Student: The target is the chaperone-modulator protein CbpM from Enterobacterales: MAEIEITYTVTELCQSTGIMQDELVEVVGLGVIMPLEPEATVWVFDADALNNLKRARRLQHELDLDWSGVAMTLMLLERIEQLKKENDQLRRQLDRFVQTS

The starting binder is a nanobody: QVQLQESGGGLVQAGGSLRLSCTTSGFSTRFAIISWFRQAPGEEREFVGEITVALDITRYADSVKGRFTISRDNAKNTFYLQMNSLKTEDTAVYYCARGRSILSGPGDPKNYYPWGQGTQVTVSS

In silico complex, binder last:
């Protein structure tokens, strides 16, 4: 069953983040965000795309990076989070082993 | 137009090997995440493995770790899934897919778009 989904237009994303429309096209091309229907004549985005765009814009501003640098930074941060989760999982498995021995 | 196309499926005996190809077009692969999924009849799509191109990092589902390897050929915009030591349980339609964004978590099919059309792999005993 479909849930309530909030979508955003290009104009709404630009207004929310301060990003210019030509910059939005670049960040879509880099894969920072993707429209729900990439082949559509009118792009719409979901809430995850908006949140990711806000995060990307913050990094761009704070680190004075171009959009390719932002993309690389985001990928590295995502990898760090993934490694943290794996580390936590392994630690919990080790703790269970120690408890049972 | 962003497209992915799988090829290389077929019939193979258990213990055999097969290499699938995923040819991409219409997007730069520099920051792409390219993933392989499979779907057995009556099952949901299952994550197999993926490559994060910019980082040159691969990861695999536990069920295929050590048997399957993902690689790429930058000159051809082609990604490969090398499947060794195949088991009958590996029988499925195999799909390649692009990560919906560079920030999407692995494994959940909703995080991928677009998908290839799939290639059938049948492992006989």
């Amino acid at each position: 069953m479909a849930e309530i989904e909030i979508t955003y237009t290009v104009t709404e994303l630009c207004q929310s983040t301060g990003i210019m429309q030509d910059e939005l096209v670049e960040v879509v091309g880099l894969g920072v965000i993707m429209p729900l229907e990439p082949e559509a004549t009118v792009w719409v985005f979901d809430a995850d795309a908006l949140n990711n765009l806000k995060r990307a814009r913050r990094l761009q501003h704070e680190l004075d990076l171009d959009w390719s640098g932002v993309a690389m930074t985001l990928m590295l941060l995502e990898r760090i989070e993934q490694l943290k989760k794996e580390n936590d999982q392994l630690r919990r498995q080790l703790d269970r082993f120690v408890q049972t021995s | 137009q962003v497209q992915l196309q799988e090829s290389g499926g077929g019939l193979v005996q258990a213990g055999g090997s097969l290499r699938l190809s995923c040819t991409t077009s219409g997007f730069s692969t520099r920051f792409a995440i390219i993933s392989w999924f499979r779907q057995a009849p009556g099952e949901e799509r299952e994550f197999v493995g993926e490559i994060t191109v910019a980082l040159d990092i691969t990861r695999y589902a536990d069920s295929v770790k050590g048997r399957f390897t993902i690689s790429r050929d930058n000159a051809k915009n082609t990604f490969y899934l090398q499947m060794n030591s195949l088991k009958t349980e590996d029988t499925a339609v195999y799909y390649c897919a692009r990560g919906r964004s560079i920030l999407s978590g692995p494994g959940d099919p909703k995080n991928y778009y677009p998908w290839g059309q799939g290639t059938q792999v049948t492992v006989s005993s």

Where do they meet?

Tutor: On target helices bearing Leu30, Asn52 and the stretch from Ser68 to Arg79, and on a loop running from Gly31 to Glu39. Numbered sequentially, without an antibody scheme, the binder offers Phe31 in CDR1 and Ala54, Leu55 and Ile57 in CDR2, all against the helices. In CDR3, Arg100 and Tyr113 meet the loop, Leu103 meets the helices, and Ile102 spans both. Every structure and outcome here is computed, not measured.

Student: Round 1 is p.Leu103Phe. Is its effect on affinity positive, negative, or null?

Tutor: About null, by prediction, so the starting design remains the reference, our best so far. Binder Leu103 rests against target Asn52 and Leu74. The ring keeps Leu74 and trades Asn52 for Glu78, while target Met75 shifts from binder Phe31 and Ala54 to Thr52. These exchanges may cancel out.

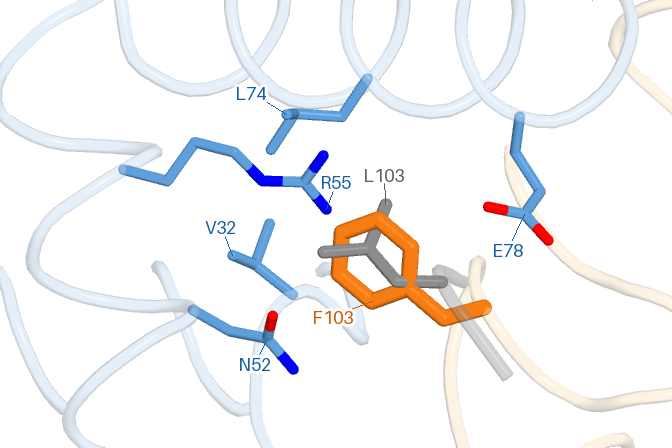
The p.Leu103Phe mutation, with the old side chain gray, the new one orange, and target residues including Asn52, Leu74 and Glu78 blue. Here and below, any dashes link polar atoms that lie close in one sampled model; the text follows the consensus of the predictions, so the two can differ.

Student: Can you tell me how binding shifts, if at all, with p.Ala54Trp?

Tutor: Predicted binding shifts sharply downward. The small CDR2 alanine sits against target Met75, whereas with tryptophan the binder has no reliable placement. There is probably too little room for so large a ring.

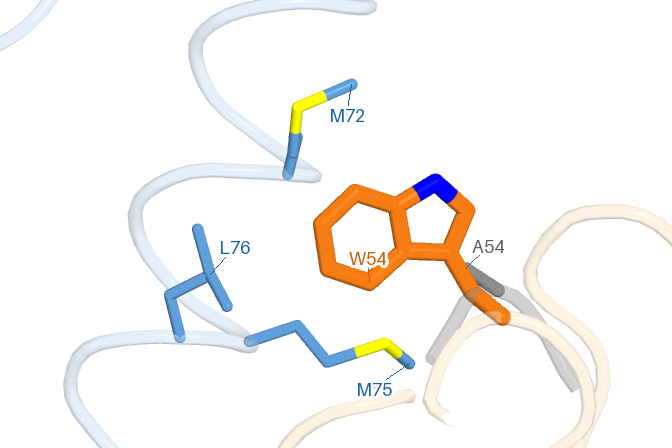
The p.Ala54Trp site with target Met72, Met75 and Leu76.

Student: I need a binder at least as good as the reference. Does p.Ile102Leu clear that bar?

Tutor: No, it is predicted to fall short. Binder Ile102 forms a backbone-to-backbone hydrogen bond with target Gly31 and nestles among Gly31, Val32, Ala71 and Met75. With leucine, the binding arrangement becomes uncertain. Since both side chains are hydrophobic and equal in size, shape seems to matter here.

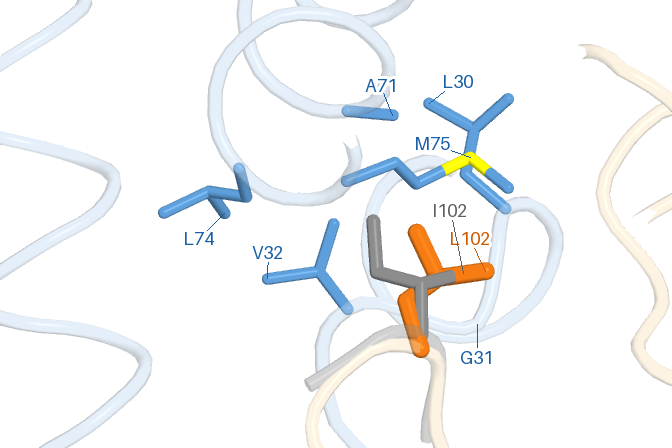
The p.Ile102Leu site with target Gly31, Val32, Ala71 and Met75.

Student: In round 4, does p.Ser101Thr help affinity, hurt it, or do neither?

Tutor: It helps in the prediction, and joins the reference. The CDR3 serine only grazes target Gly31, Val32, Ile33 and Asn52, while threonine settles against Val32 and Ile33. Its extra methyl group plausibly suits those nonpolar loop residues, without giving up the hydroxyl.

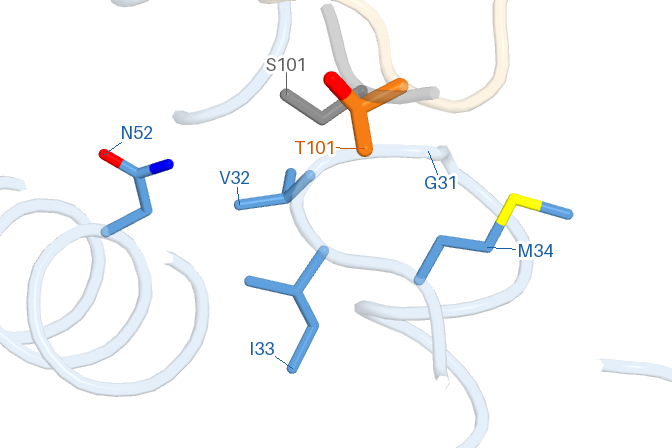
The p.Ser101Thr site with target Gly31, Val32, Ile33 and Asn52.

Student: How does binding move, if at all, with p.Phe31Gly+p.Thr101His+p.Tyr113His?

Tutor: Far downward, as modelled. In the reference, binder Phe31 touches target Leu30, Ser68, Ala71, Met72 and Met75. Binder Thr101 meets target Val32 and Ile33, and binder Tyr113 lies on target Met34 and Pro38 while hydrogen bonding to Glu39. The variant gives no dependable complex. Removing the Phe31 ring could be costly, but this round cannot apportion blame.

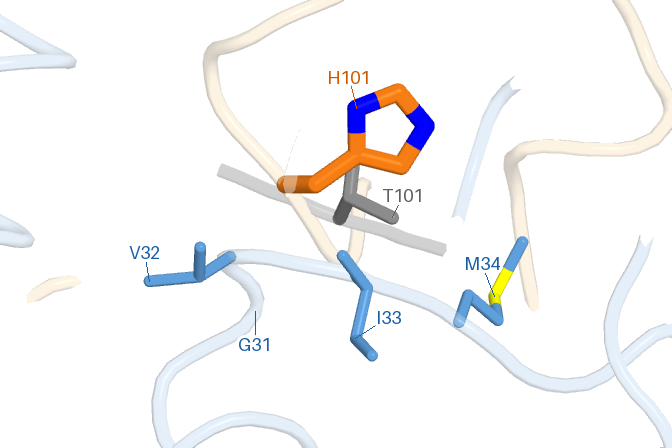
The p.Thr101His site with target Gly31, Val32, Ile33 and Met34.

Student: Is p.Arg98Lys at least as good as the reference?

Tutor: Yes, it is a predicted match, though a tie is not carried forward. This CDR3 arginine only brushes target Met34, and lysine makes no lasting contact. Keeping the positive charge at a peripheral position apparently disturbs little.

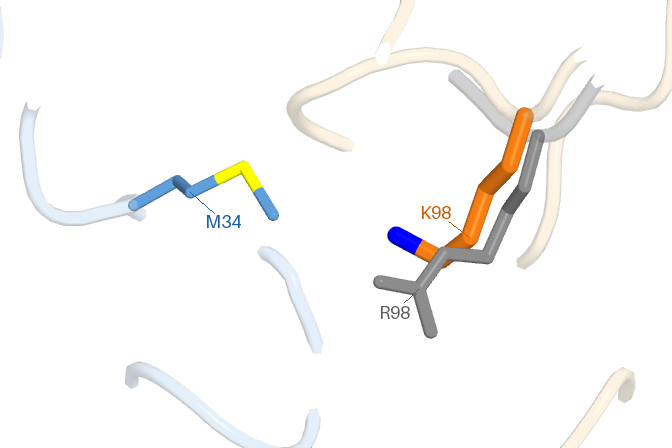
The p.Arg98Lys site with target Met34.

Student: Is the effect of p.Ile57Leu positive, negative, or null?

Tutor: The computed effect is essentially null, so isoleucine stays. Either CDR2 side chain leans on target Arg79. That contact may simply need some hydrocarbon beside the arginine's long side chain, however it branches.

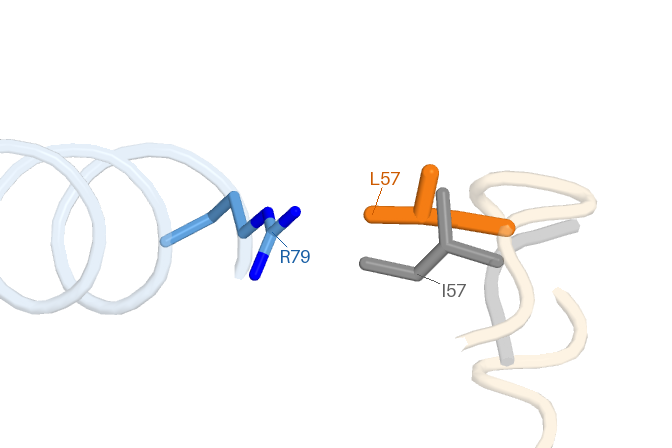
The p.Ile57Leu site with target Arg79.

Student: Round 8 is p.Phe31Ile+p.Leu55Phe+p.Thr101Gln. Which way does binding go, if either?

Tutor: It is predicted to drop steeply. Beforehand, binder Phe31 covers the patch around target Ala71, binder Leu55 touches target Met72, Leu76 and Arg79, and binder Thr101 fits against the target loop. Afterward, the placement is too uncertain to read contacts. Losing a ring, adding one elsewhere or introducing a longer polar side chain could each spoil the fit.

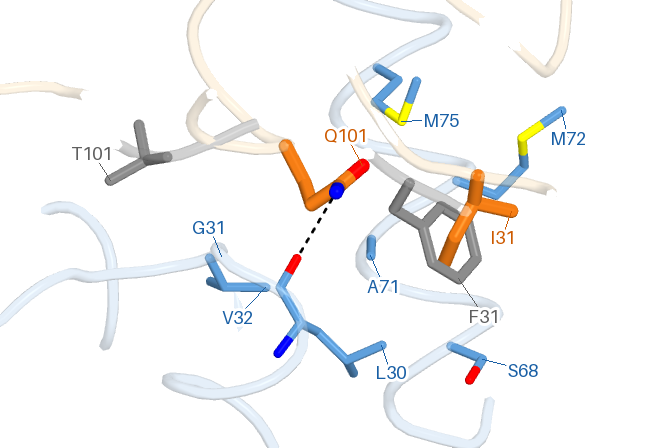
The p.Phe31Ile and p.Thr101Gln sites with target Leu30, Val32, Ala71 and Met75.

Student: Does p.Thr29Leu+p.Ile102Phe+p.Gly105Ser measure up to the reference?

Tutor: Yes, it surpasses it in predicted binding, and all three mutations are kept. Binder Phe102 preserves isoleucine's contacts, including the backbone bond to target Gly31, and also reaches target Leu74. Binder Thr52 and Leu55 pick up target Met75, and binder Thr101 picks up target Gly31. Binder positions 29 in CDR1 and 105 in CDR3 make no stable contact before or after. The ring may fill the hydrophobic site better, but its contribution is not isolated.

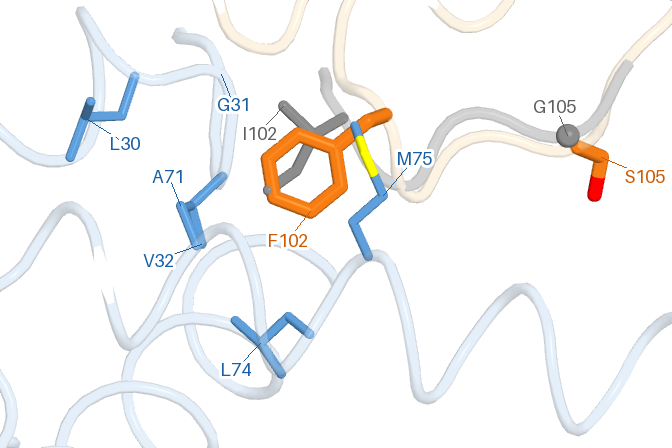
The p.Ile102Phe and p.Gly105Ser sites with target Gly31, Ala71, Leu74 and Met75.

Student: Is p.Gly99Leu a gain for affinity, a loss, or neither?

Tutor: A predicted gain, making this the new reference. The contacts do not explain it: neither residue at this CDR3 position steadily touches the target, and binder Phe31 loses target Ser68. Replacing a flexible glycine might steady CDR3, but that is conjecture.

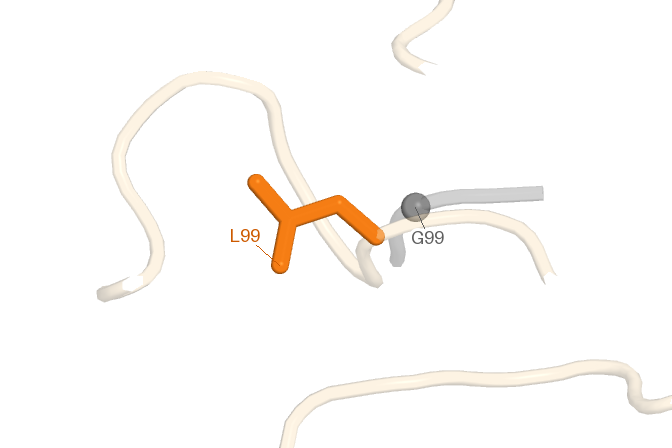
A close-up of p.Gly99Leu, with no target residue near enough to draw.

Student: Can you say how p.Phe102Tyr shifts binding, if it does?

Tutor: Strongly downward, in the prediction. Binder Tyr102 still touches target Gly31, Val32, Ala71, Leu74 and Met75, but the backbone bond to Gly31 is gone and a hydrogen bond to the Ala71 backbone appears. Accommodating a hydroxyl in this nonpolar site may pull the residue out of position. A new hydrogen bond need not repay what it displaces.

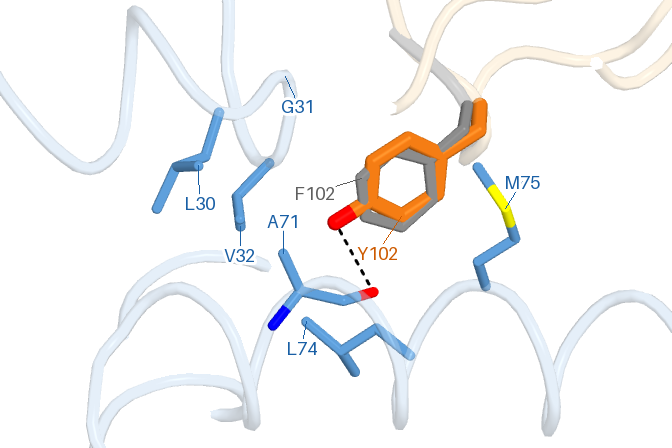
The p.Phe102Tyr site with target Gly31, Val32, Ala71 and Leu74.

Student: Does p.Thr52Leu+p.Ala54Tyr+p.Tyr113Lys clear the bar set by the reference?

Tutor: No, its modelled binding falls far short. In CDR2, position 52 gives up target Met75 and merely skims Arg79, while position 54 goes from grazing target Met72 and Met75 to resting on Met72. Binder Lys113 forms a salt bridge with target Glu37, replacing tyrosine's contacts with Met34, Pro38 and Glu39. Binder Leu55 also loses target Arg79, and binder Phe102 loses its backbone bond. The disruption is widespread and cannot be assigned to one mutation.

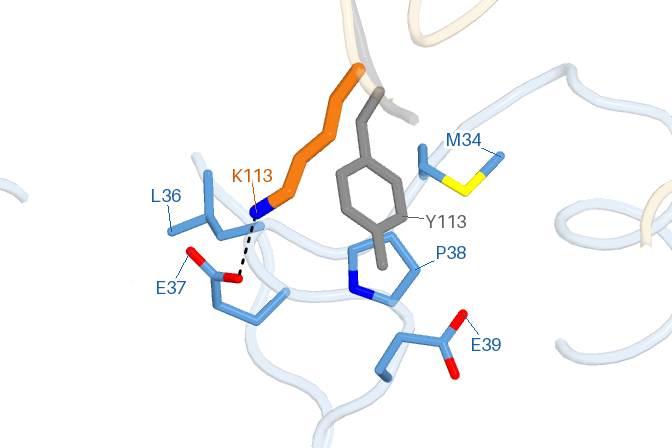
The p.Tyr113Lys site with target Met34, Glu37, Pro38 and Glu39.

Student: Round 13 puts p.Leu103Phe on the current reference. Positive, negative, or null?

Tutor: Strongly negative by prediction, unlike in round 1. Binder Phe103 keeps target Asn52, Leu74 and Glu78 and adds Val32, and binder Phe31 regains target Ser68, so the contacts alone do not account for it. Perhaps, with binder Phe102 now also against target Leu74, neighboring rings crowd each other. A mutation tolerated in one background can be costly in another.

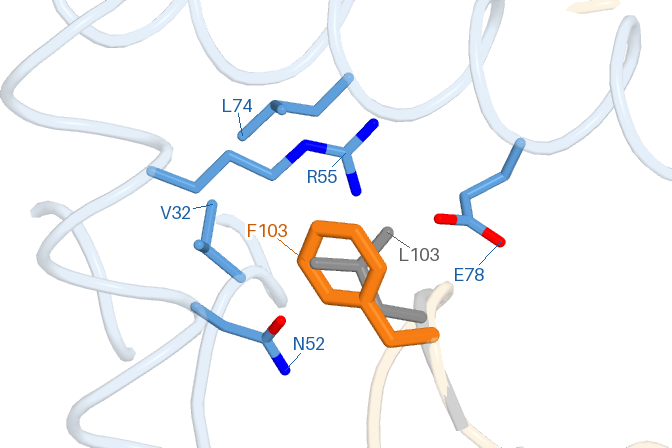
The p.Leu103Phe site with target Val32, Asn52, Leu74 and Glu78.

Student: What happens to binding with p.Ile57Tyr+p.Arg100Ala+p.Thr101Phe?

Tutor: It is expected to weaken greatly, and no well-defined complex emerges. In the reference, binder Ile57 meets target Arg79, binder Arg100 lies on target Met34 and hydrogen bonds to the Pro35 backbone, and binder Thr101 follows target Gly31 through Met34. Alanine lacks arginine's reach, and the new rings may be too bulky, but their separate effects are unknown.

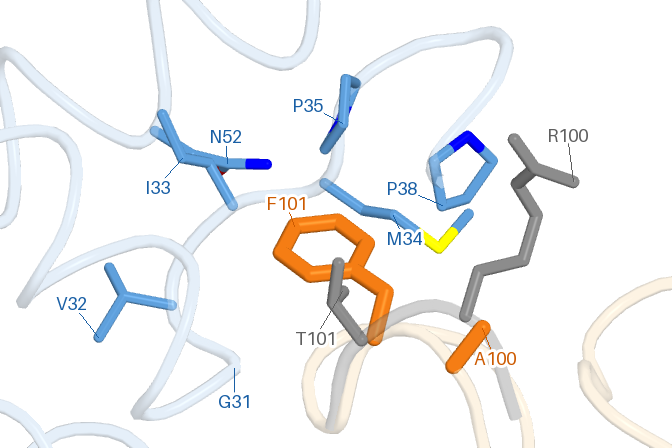
The p.Arg100Ala and p.Thr101Phe sites with target Val32, Ile33, Met34 and Pro35.

Student: Would p.Phe31Leu give me a binder at least equal to the reference?

Tutor: No, its predicted binding is weaker. Leucine at this CDR1 position holds on to target Leu30, Ala71 and Met75 but loses Met72, which binder Ala54 now touches. The broader aromatic ring probably covers this hydrophobic patch more fully.

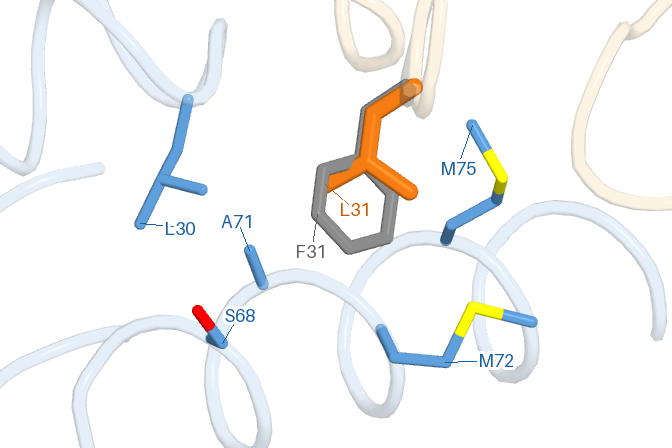
The p.Phe31Leu site with target Leu30, Ala71, Met72 and Met75.

Student: Does p.Arg30Lys raise affinity, lower it, or leave it alone?

Tutor: It leaves computed affinity about the same, and arginine stays. Both CDR1 residues hydrogen bond to target Ser68, so they seem interchangeable in that role. Binder Phe31 also regains contact with that serine, without evident benefit.

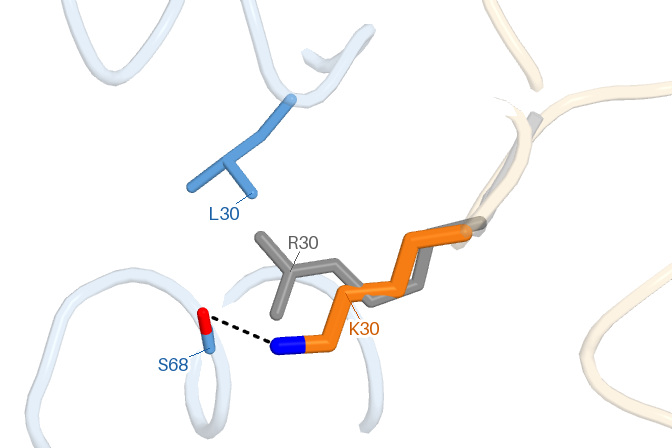
The p.Arg30Lys site with target Leu30 and Ser68.

Student: How, if at all, does binding change with p.Leu103His?

Tutor: The prediction shows a large decline. Binder His103 still touches target Asn52 and Leu74, and replaces leucine's packing against Glu78 with a hydrogen bond. Both rings tried here fare badly on this reference, suggesting that leucine's shape fits better. Shielding a polar histidine from water may add to the cost.

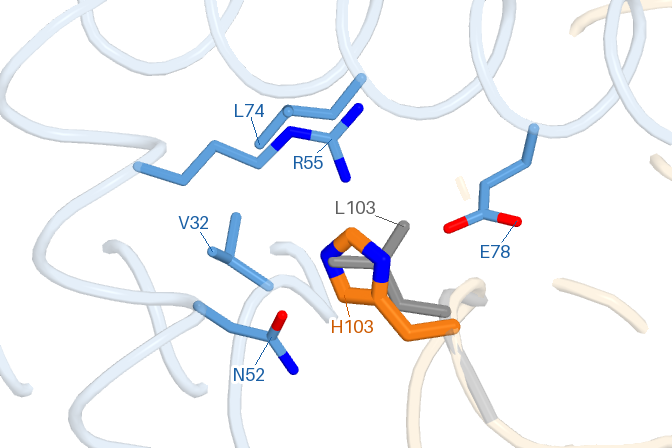
The p.Leu103His site with target Asn52, Leu74 and Glu78.

Student: Does p.Ser28Asn meet the standard of the reference?

Tutor: Yes, it roughly matches it in predicted binding, so the reference is unchanged. The CDR1 serine has no persistent target contact, and asparagine only just reaches target Gly29, probably too lightly to matter.

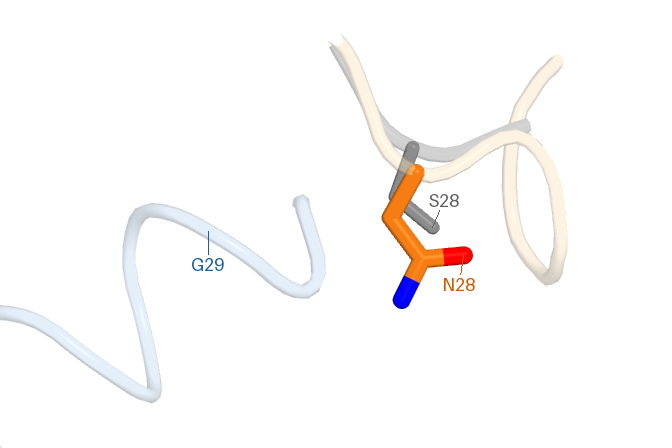
The p.Ser28Asn site with target Gly29.

Student: Which design ranks best overall?

Tutor: The reference from round 10, carrying p.Thr29Leu+p.Gly99Leu+p.Ser101Thr+p.Ile102Phe+p.Gly105Ser. It is predicted to bind far better than the start, with a confidently modelled interface. Its sequence is: QVQLQESGGGLVQAGGSLRLSCTTSGFSLRFAIISWFRQAPGEEREFVGEITVALDITRYADSVKGRFTISRDNAKNTFYLQMNSLKTEDTAVYYCARLRTFLSSPGDPKNYYPWGQGTQVTVSS

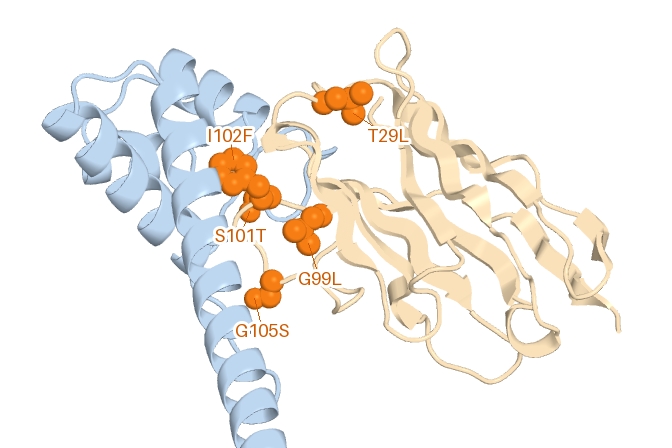
The whole final complex, with the target pale blue, the binder pale orange, and side chains that differ from the start as orange spheres.

Student: So what does this target want from a binder?

Tutor: The predictions favor closely fitted hydrophobic side chains around target Ala71, Leu74 and Met75. On the binder, that means phenylalanine at 31, phenylalanine at 102 with its backbone bond to target Gly31 intact, and leucine beside it at 103. In CDR2, they favor a small residue at 54, with Thr52, Leu55 and either isoleucine or leucine at 57 covering target Met75, Leu76 and Arg79.

Along the target loop, the favored binder has a compact threonine at 101. It also retains Arg100 and Tyr113, which combine packing with hydrogen bonds, though neither is varied alone. Leucine is preferred to glycine at binder position 99 despite making no steady contact, and arginine or lysine serves at 30.

The predictions argue against tryptophan at binder position 54, leucine at 31 or 102, tyrosine at 102, and phenylalanine or histidine next door at 103 once Phe102 is present. In this hydrophobic center, they favor preserving the fit over adding a polar group for a new hydrogen bond.